# Side-chain swaps in a nanobody against a DUF3168 protein

The target was a DUF3168 domain-containing protein from Cyclobacteriaceae.

Target sequence: MSIEEIIYNVLSESEDLKSIFGDNIHPLTSKKQKLPALMYTIFLTDVNHSKNSKSIMDIYTLRLHIFSEDYKEVIDAVDIIKELLDYKELVDDDNNILIDLIRFISYTDEYEEKPELFNRSIDFSIHKVN

Starting nanobody, numbered sequentially along the chain: QVQLQESGGGLVQAGGSLRLSCAASGTTDSLSYAGWYRQAPGKERELVASIYGSGRTAYADSVKGRFTISRDNAKNTVYLQMNSLKPEDTAVYYCAVELLGRTLRLHVRLYWGQGTQVTVSS

Folding the sequences together gives this model.
Amino acid sequence: MSIEEIIYNVLSESEDLKSIFGDNIHPLTSKKQKLPALMYTIFLTDVNHSKNSKSIMDIYTLRLHIFSEDYKEVIDAVDIIKELLDYKELVDDDNNILIDLIRFISYTDEYEEKPELFNRSIDFSIHKVN
Amino acid sequence: QVQLQESGGGLVQAGGSLRLSCAASGTTDSLSYAGWYRQAPGKERELVASIYGSGRTAYADSVKGRFTISRDNAKNTVYLQMNSLKPEDTAVYYCAVELLGRTLRLHVRLYWGQGTQVTVSS
Repeated sequence: MSIEEIIYNVLSESEDLKSIFGDNIHPLTSKKQKLPALMYTIFLTDVNHSKNSKSIMDIYTLRLHIFSEDYKEVIDAVDIIKELLDYKELVDDDNNILIDLIRFISYTDEYEEKPELFNRSIDFSIHKVN
Repeated sequence: QVQLQESGGGLVQAGGSLRLSCAASGTTDSLSYAGWYRQAPGKERELVASIYGSGRTAYADSVKGRFTISRDNAKNTVYLQMNSLKPEDTAVYYCAVELLGRTLRLHVRLYWGQGTQVTVSS
């Protein structure tokens, strides 16, 4: 199961996130979206190899982008996302570890000129032992 | 092992009030999502009220203005205040909760109570 599939399942199944975004949770796209929207990108940022050149741990950056016309929704979404993801291990239904650690890194406010659009990006590191 | 203890059901006359409680024990995890569901004989289980980790609430149209969901995070307990009860509210009421701790699950796991009977006589 890919890291992208894992992250999609966690975000899309959260009742708290669904209460704000409904089904509008998906990878970042340049296409115009209904609001509010939660979009994300995942980058491999570090690969830690053993002496035999096989990766033993990968570090990804998960960047979530929150778009809303309502600033209160953005603040609420940030709080929900941090509570959901920060300092977590992730397991499947059989308790096998899929992600060893997710940790909050940072966030930034972004302002769009028109319409009244609030945008915040929030970053997490994801550690996956191979 | 997580256990949910539901209480507060019973027999009440139409127009009366009941308060349901659902307490989670056997865990250090905190409440996130909580919902009250009901199932009348011969009908499918339906969502009645929900409260989210953010504190947001939602209600079925049939109970809006009469029922109030709330919670006490210190006690890991969720409540359903039911006012102006009608015979149509007669059902077994179930709580369902999502718990958040150090371990995040690939698929949401809801914990369900065993149910409490609410009977509203005309």

All complex structures and effects on binding described here were computed, not measured.

1. The first variant swapped valine 108 to leucine in CDR3 and won on predicted affinity against the starting design. Leu108 kept the backbone hydrogen bond and packing with target Glu13 and also reached Ser14, so its extra length probably covered more surface. Elsewhere, binder Glu98 gained a hydrogen bond to the backbone of target Glu15, despite their like charges, while binder Arg56 lost its salt bridge to target Asp76. This variant became the reference, the design to beat.

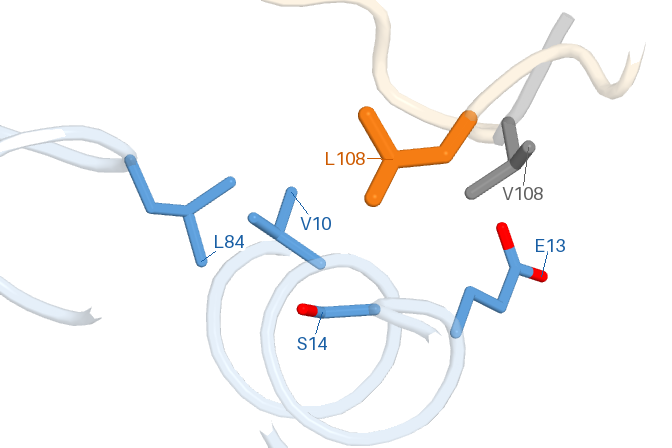
Valine 108 to leucine beside target Val10, Glu13, Ser14 and Leu84, with the old side chain gray, the new one orange and target residues blue. The close-ups each come from a single predicted structure, whose polar contacts are dashed; the description keeps to bonds found in a majority of the models.

2. With leucine 100 to tyrosine and glycine 101 to aspartate, both in CDR3, affinity was expected to fall sharply. In the reference, Leu100 lay against target Glu83 and Leu84, and the Gly101 backbone hydrogen-bonded to target Lys88. The variant could not be placed reliably on the target, so there were no new contacts to inspect, and this pair alone could not show which swap was responsible.

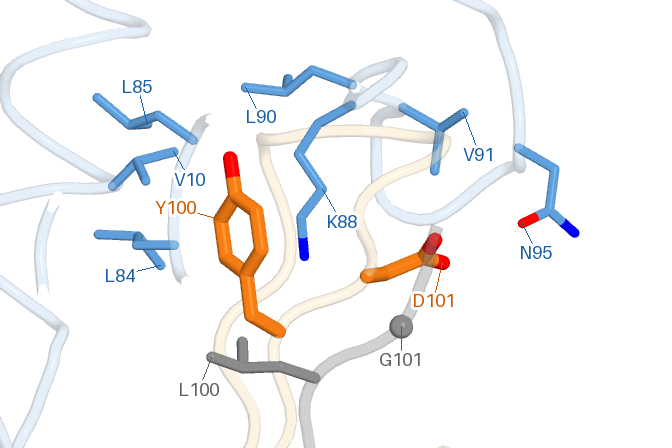
Leucine 100 to tyrosine and glycine 101 to aspartate, overlaid on the reference pose near target Leu84, Leu85, Lys88 and Val91.

3. For arginine 102 to histidine in CDR3, predicted affinity stayed about level with the reference. Both residues made a backbone-to-backbone hydrogen bond with Glu89, on a target strand. His102 added packing against target Lys88 and Glu89 and a hydrogen bond to the Tyr87 backbone, with no evident benefit. Arg102 stayed.

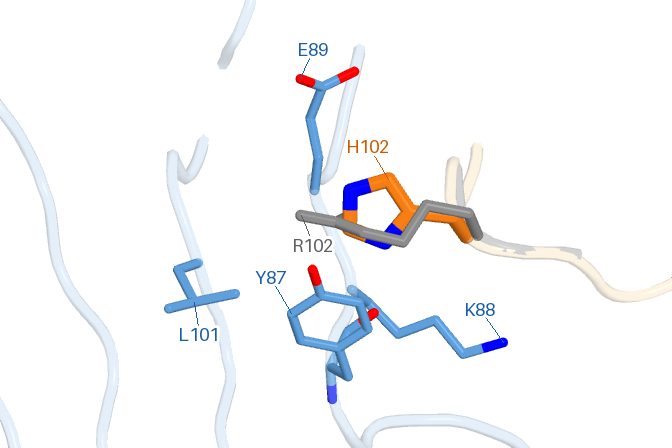
Arginine 102 to histidine, with target Tyr87, Lys88, Glu89 and Leu101.

4. The arginine 102 to lysine variant tied with the reference on modelled affinity. Lys102 only grazed target Tyr87, Lys88 and Glu89, and the backbone bond to Glu89 dropped out, while binder Arg56 regained its salt bridge to target Asp76. Since arginine, histidine and lysine fared alike, the exact side chain here seemed to matter little. The reference was unchanged.

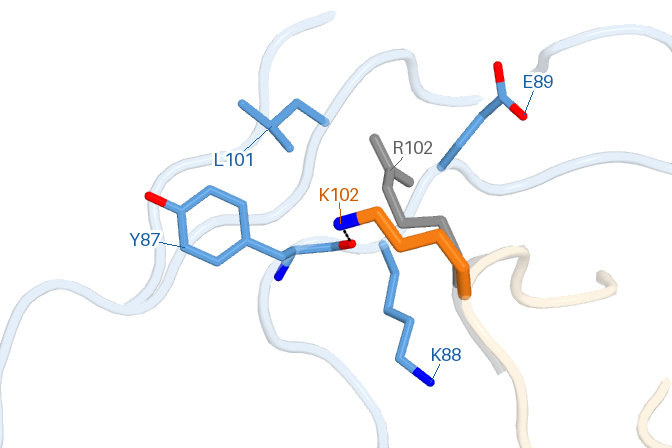
Arginine 102 to lysine, with target Tyr87, Lys88, Glu89 and Leu101.

5. When glycine 101 to aspartate was made alone, affinity was expected to drop steeply. No trustworthy complex emerged to compare with the glycine's backbone bond to target Lys88. This swap was therefore enough to account for the result of variant 2, leaving the effect of Tyr100 unknown. Glycine may allow a loop shape that aspartate cannot easily adopt, or the added charge may be unwelcome near target Glu89.

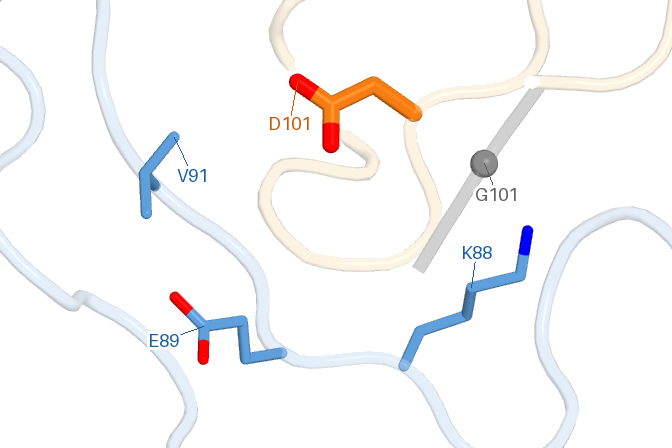
Glycine 101 to aspartate, overlaid on the reference pose near target Lys88, Glu89 and Val91.

6. After arginine 105 to tyrosine and leucine 108 to methionine in CDR3, computed affinity was roughly that of the reference. Tyr105 still rested on target Val91 but lacked the arginine's hydrogen bond to Asn95. Met108 held on to target Glu13 and lost Ser14. Those contacts appeared dispensable, although the swaps could have offset each other. Neither was kept.

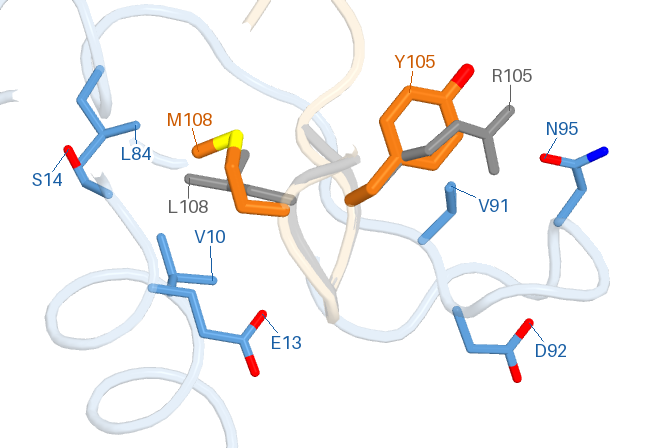
Arginine 105 to tyrosine and leucine 108 to methionine, with target Glu13, Ser14, Val91 and Asn95.

7. The variant combining tyrosine 52 to valine in CDR2 with leucine 100 to glutamate in CDR3 lost heavily on predicted affinity. Val52 contacted target Asp16 and Ile80, where tyrosine had covered Glu15, Asp16 and Ser19, and neighboring Gly53 lost its backbone bond to Asp16. Glu100 hydrogen-bonded to the backbone of target Leu84 but brought a negative charge close to Glu83. Repulsion was a plausible cause, though neither swap was isolated. New salt bridges from binder Arg56 to target Glu73 and Asp76 did not rescue the variant.

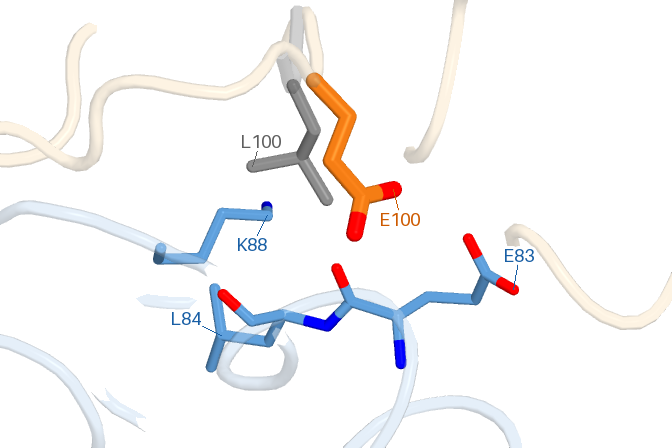
Leucine 100 to glutamate, with target Glu83, Leu84 and Lys88.

8. With tyrosine 33 to tryptophan in CDR1 and leucine 104 to glycine in CDR3, affinity was expected to decrease greatly. Tyr33 had leaned on target Glu15. Leu104 had packed against target Val10, Lys88 and Leu90 while its backbone paired with Glu89 and Val91. The variant's position on the target was too uncertain to interpret. Glycine would remove a hydrophobic anchor and loosen the paired strand, but the bulkier tryptophan could also have contributed.

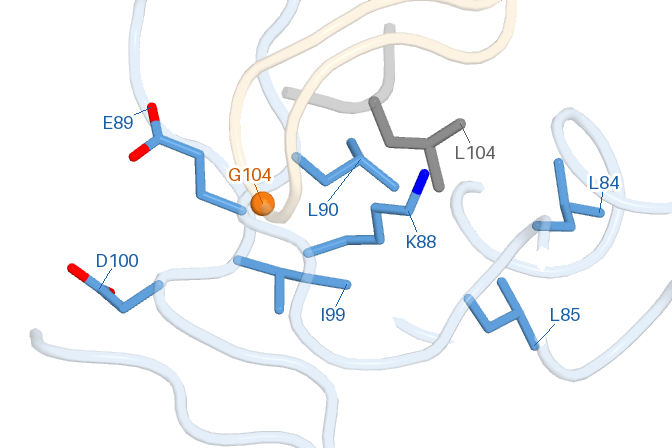
Leucine 104 to glycine, overlaid on the reference pose near target Leu84, Lys88, Glu89 and Leu90.

9. For tyrosine 52 to leucine in CDR2, predicted affinity improved greatly over the reference. Leu52 gave up target Glu15, kept Asp16 and Ser19, and reached Ile20 and Ile80. A branched aliphatic side chain apparently suited these helix isoleucines better than the tyrosine ring. Nearby, binder Tyr33 gained a backbone hydrogen bond to target Asp16, and binder Ser54 settled against Ile80. This variant became the reference.

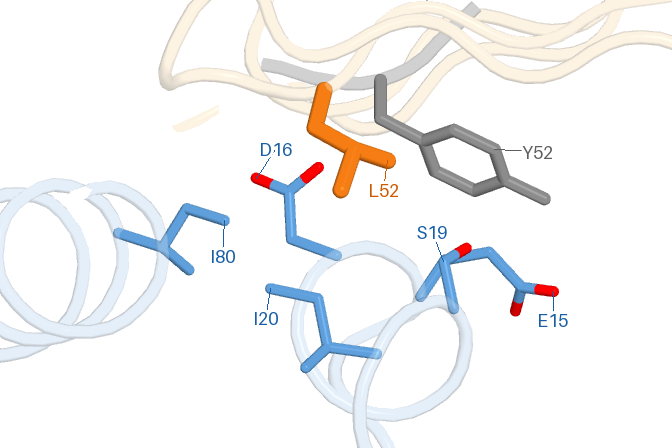
Tyrosine 52 to leucine, with target Glu15, Asp16, Ser19, Ile20 and Ile80.

10. The variant carrying glycine 53 to valine in CDR2 and glutamate 98 to glutamine in CDR3 beat the reference on modelled affinity. Val53 preserved the backbone bond to target Asp16 and added packing against Asp16, Ile80 and Glu83. Glu98 had sat close to the like charges of target Glu15 and Asp16, whereas neutral Gln98 hydrogen-bonded to the backbones of Glu13 and Glu15. Fuller packing, less repulsion or both could explain the gain. Both swaps entered the reference.

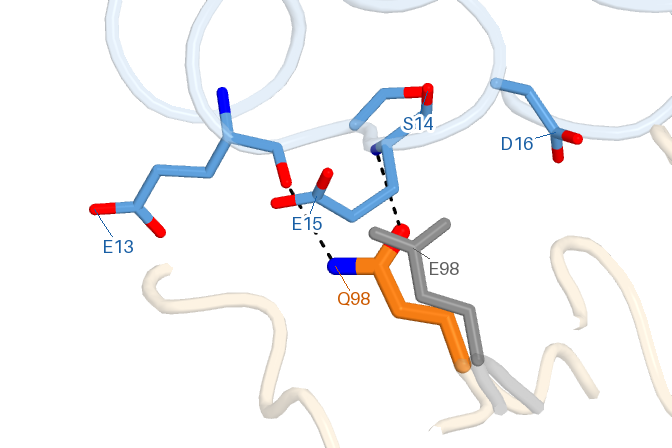
Glutamate 98 to glutamine, with target Glu13, Ser14, Glu15 and Asp16.

11. With leucine 100 to tryptophan and threonine 103 to valine in CDR3, affinity was expected to decrease. Trp100 touched target Leu84, as leucine had, and found no new partner for its bulk. Val103 kept target Val91 but, lacking a hydroxyl, lost the hydrogen bond to Glu89 along with the packing there. That loss was a reasonable suspect, though the swaps were not separated. Both were dropped.

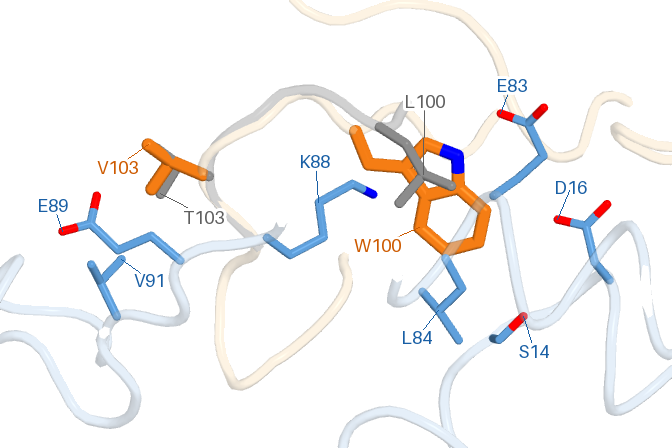
Leucine 100 to tryptophan and threonine 103 to valine, with target Glu83, Leu84, Glu89 and Val91.

12. After arginine 56 to tyrosine in CDR2 and leucine 106 to glutamate in CDR3, computed affinity fell far below the reference. Arg56 had formed salt bridges with target Glu73 and Asp76, while Tyr56 merely brushed Asp76. Leu106 had nestled among target Met1, Ile6, Asn9, Leu90, Asp92 and Leu98, but Glu106 made no lasting contact. The variant both gave up charge pairing and offered a carboxylate to a largely hydrophobic pocket, and either could have been costly.

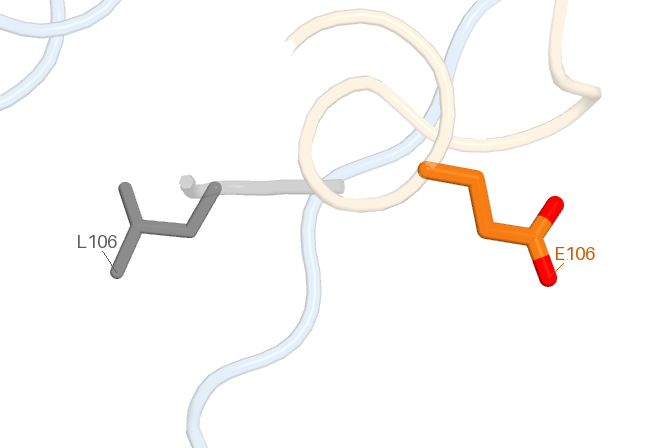
Leucine 106 to glutamate, with the earlier binder overlaid on the new pose and no target residue near enough to draw.

13. The leucine 106 to alanine variant lost to the reference by a wide margin on predicted affinity. Ala106 had no stable hold on the target, losing even the backbone bonds to Asn9 and Val91. Binder Gly101 also let go of target Lys88, and binder Arg105 of Val91. This single swap suggested that filling the pocket helped hold the surrounding loop in place.

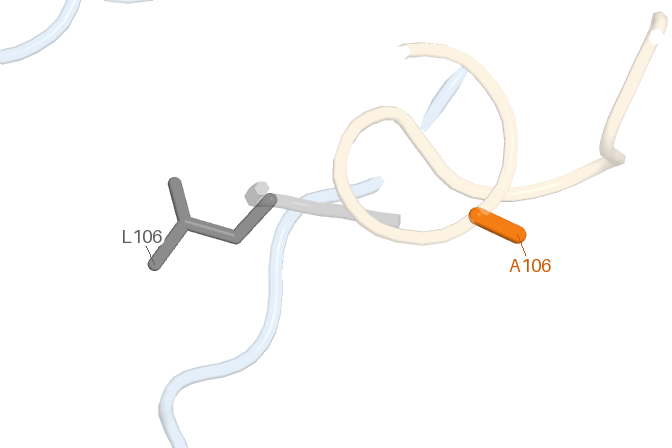
Leucine 106 to alanine, with the earlier binder overlaid on the new pose and no target residue near enough to draw.

14. With leucine 106 to valine, affinity was expected to stay about the same. Val106 lost target Asn9 and Leu90 but retained Met1, Ile6, Asp92, Leu98 and the backbone pairing with Val91. Valine apparently supplied enough hydrophobic bulk where alanine had not. Leu106 remained in the reference.

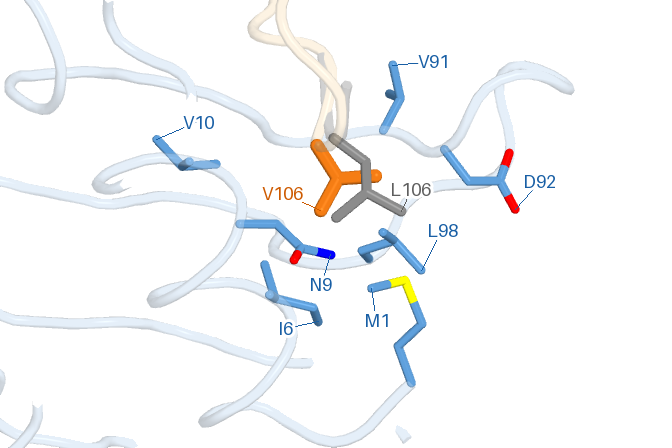
Leucine 106 to valine, with target Met1, Ile6, Asn9, Val91, Asp92 and Leu98.

15. For serine 54 to threonine in CDR2 together with leucine 106 to tyrosine, predicted affinity was essentially retained. Thr54 met target Asp76 and Ile80 just as serine had. Tyr106 lost target Leu90 and Asp92 but packed against Met1, Ile6, Asn9 and Leu98 and kept the backbone bonds. The pocket thus seemed to accept an aromatic ring too. Neither swap was adopted.

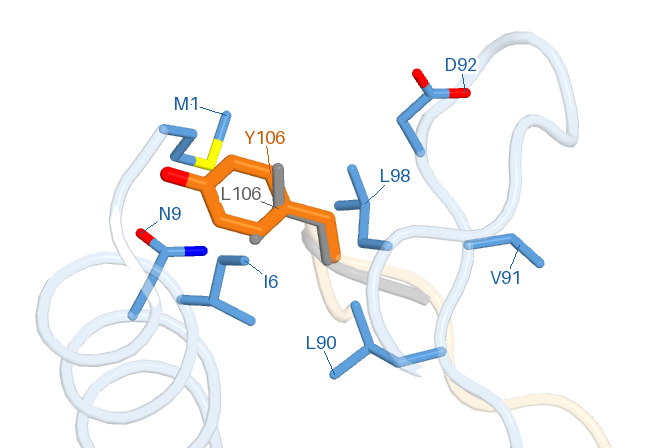
Leucine 106 to tyrosine, with target Met1, Ile6, Asn9, Leu90 and Leu98.

16. The histidine 107 to serine variant, in CDR3, drew level with the reference on modelled affinity. His107 had hydrogen-bonded to target Asn9 and Glu13, whereas Ser107 bonded to Asp93. One polar partner could apparently stand in for another here, and histidine was kept.

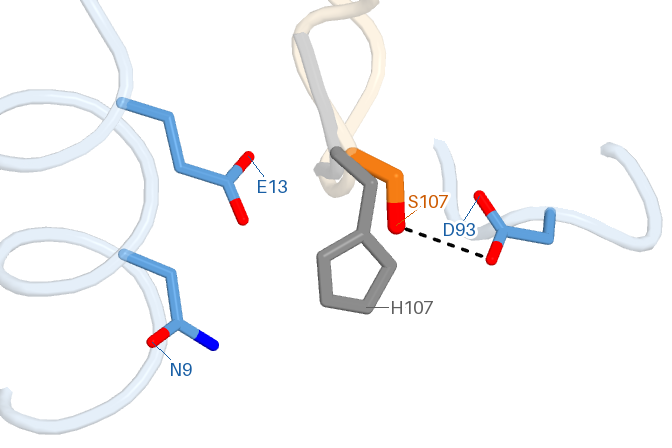
Histidine 107 to serine, with target Asn9, Glu13 and Asp93.

The best design was variant 10, which carried valine 108 to leucine, tyrosine 52 to leucine, glycine 53 to valine and glutamate 98 to glutamine. Its complex was modelled with confidence, and its predicted affinity was far above the starting design's.

Final nanobody: QVQLQESGGGLVQAGGSLRLSCAASGTTDSLSYAGWYRQAPGKERELVASILVSGRTAYADSVKGRFTISRDNAKNTVYLQMNSLKPEDTAVYYCAVQLLGRTLRLHLRLYWGQGTQVTVSS

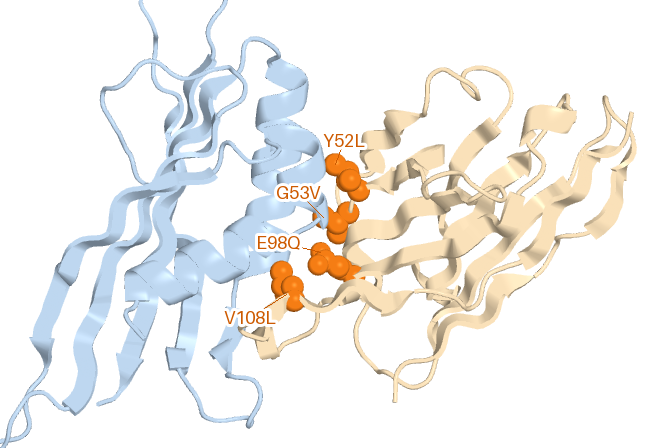
The whole final complex, with the target pale blue, the binder pale orange and side chains that differ from the start as orange spheres.

Overall, the predictions favored a binder with hydrophobic anchors on a largely acidic target. In CDR3, they favored backbone pairing with target Glu89 and Val91, supported by Gly101, Thr103 and Leu104, although the last two were changed only alongside other swaps. Binder position 106 needed enough nonpolar bulk for the pocket at target Met1, Ile6 and Leu98, with leucine, valine and tyrosine all serving. Leucine was preferred to valine at 108, while positions 102, 105 and 107 tolerated the swaps tried.

In CDR2, the clearest predicted gain came from Leu52 against target Ile20 and Ile80. Val53 and the neutral Gln98 of CDR3 were favored as a pair, and Arg56 complemented target Glu73 and Asp76, though its own contribution was not isolated. The predictions argued most directly against aspartate at binder position 101 and alanine at 106. Evidence from paired swaps also advised against stripping the side chain from 104 or placing glutamate at 98, 100 or 106, each of which lay near the target's own acidic residues.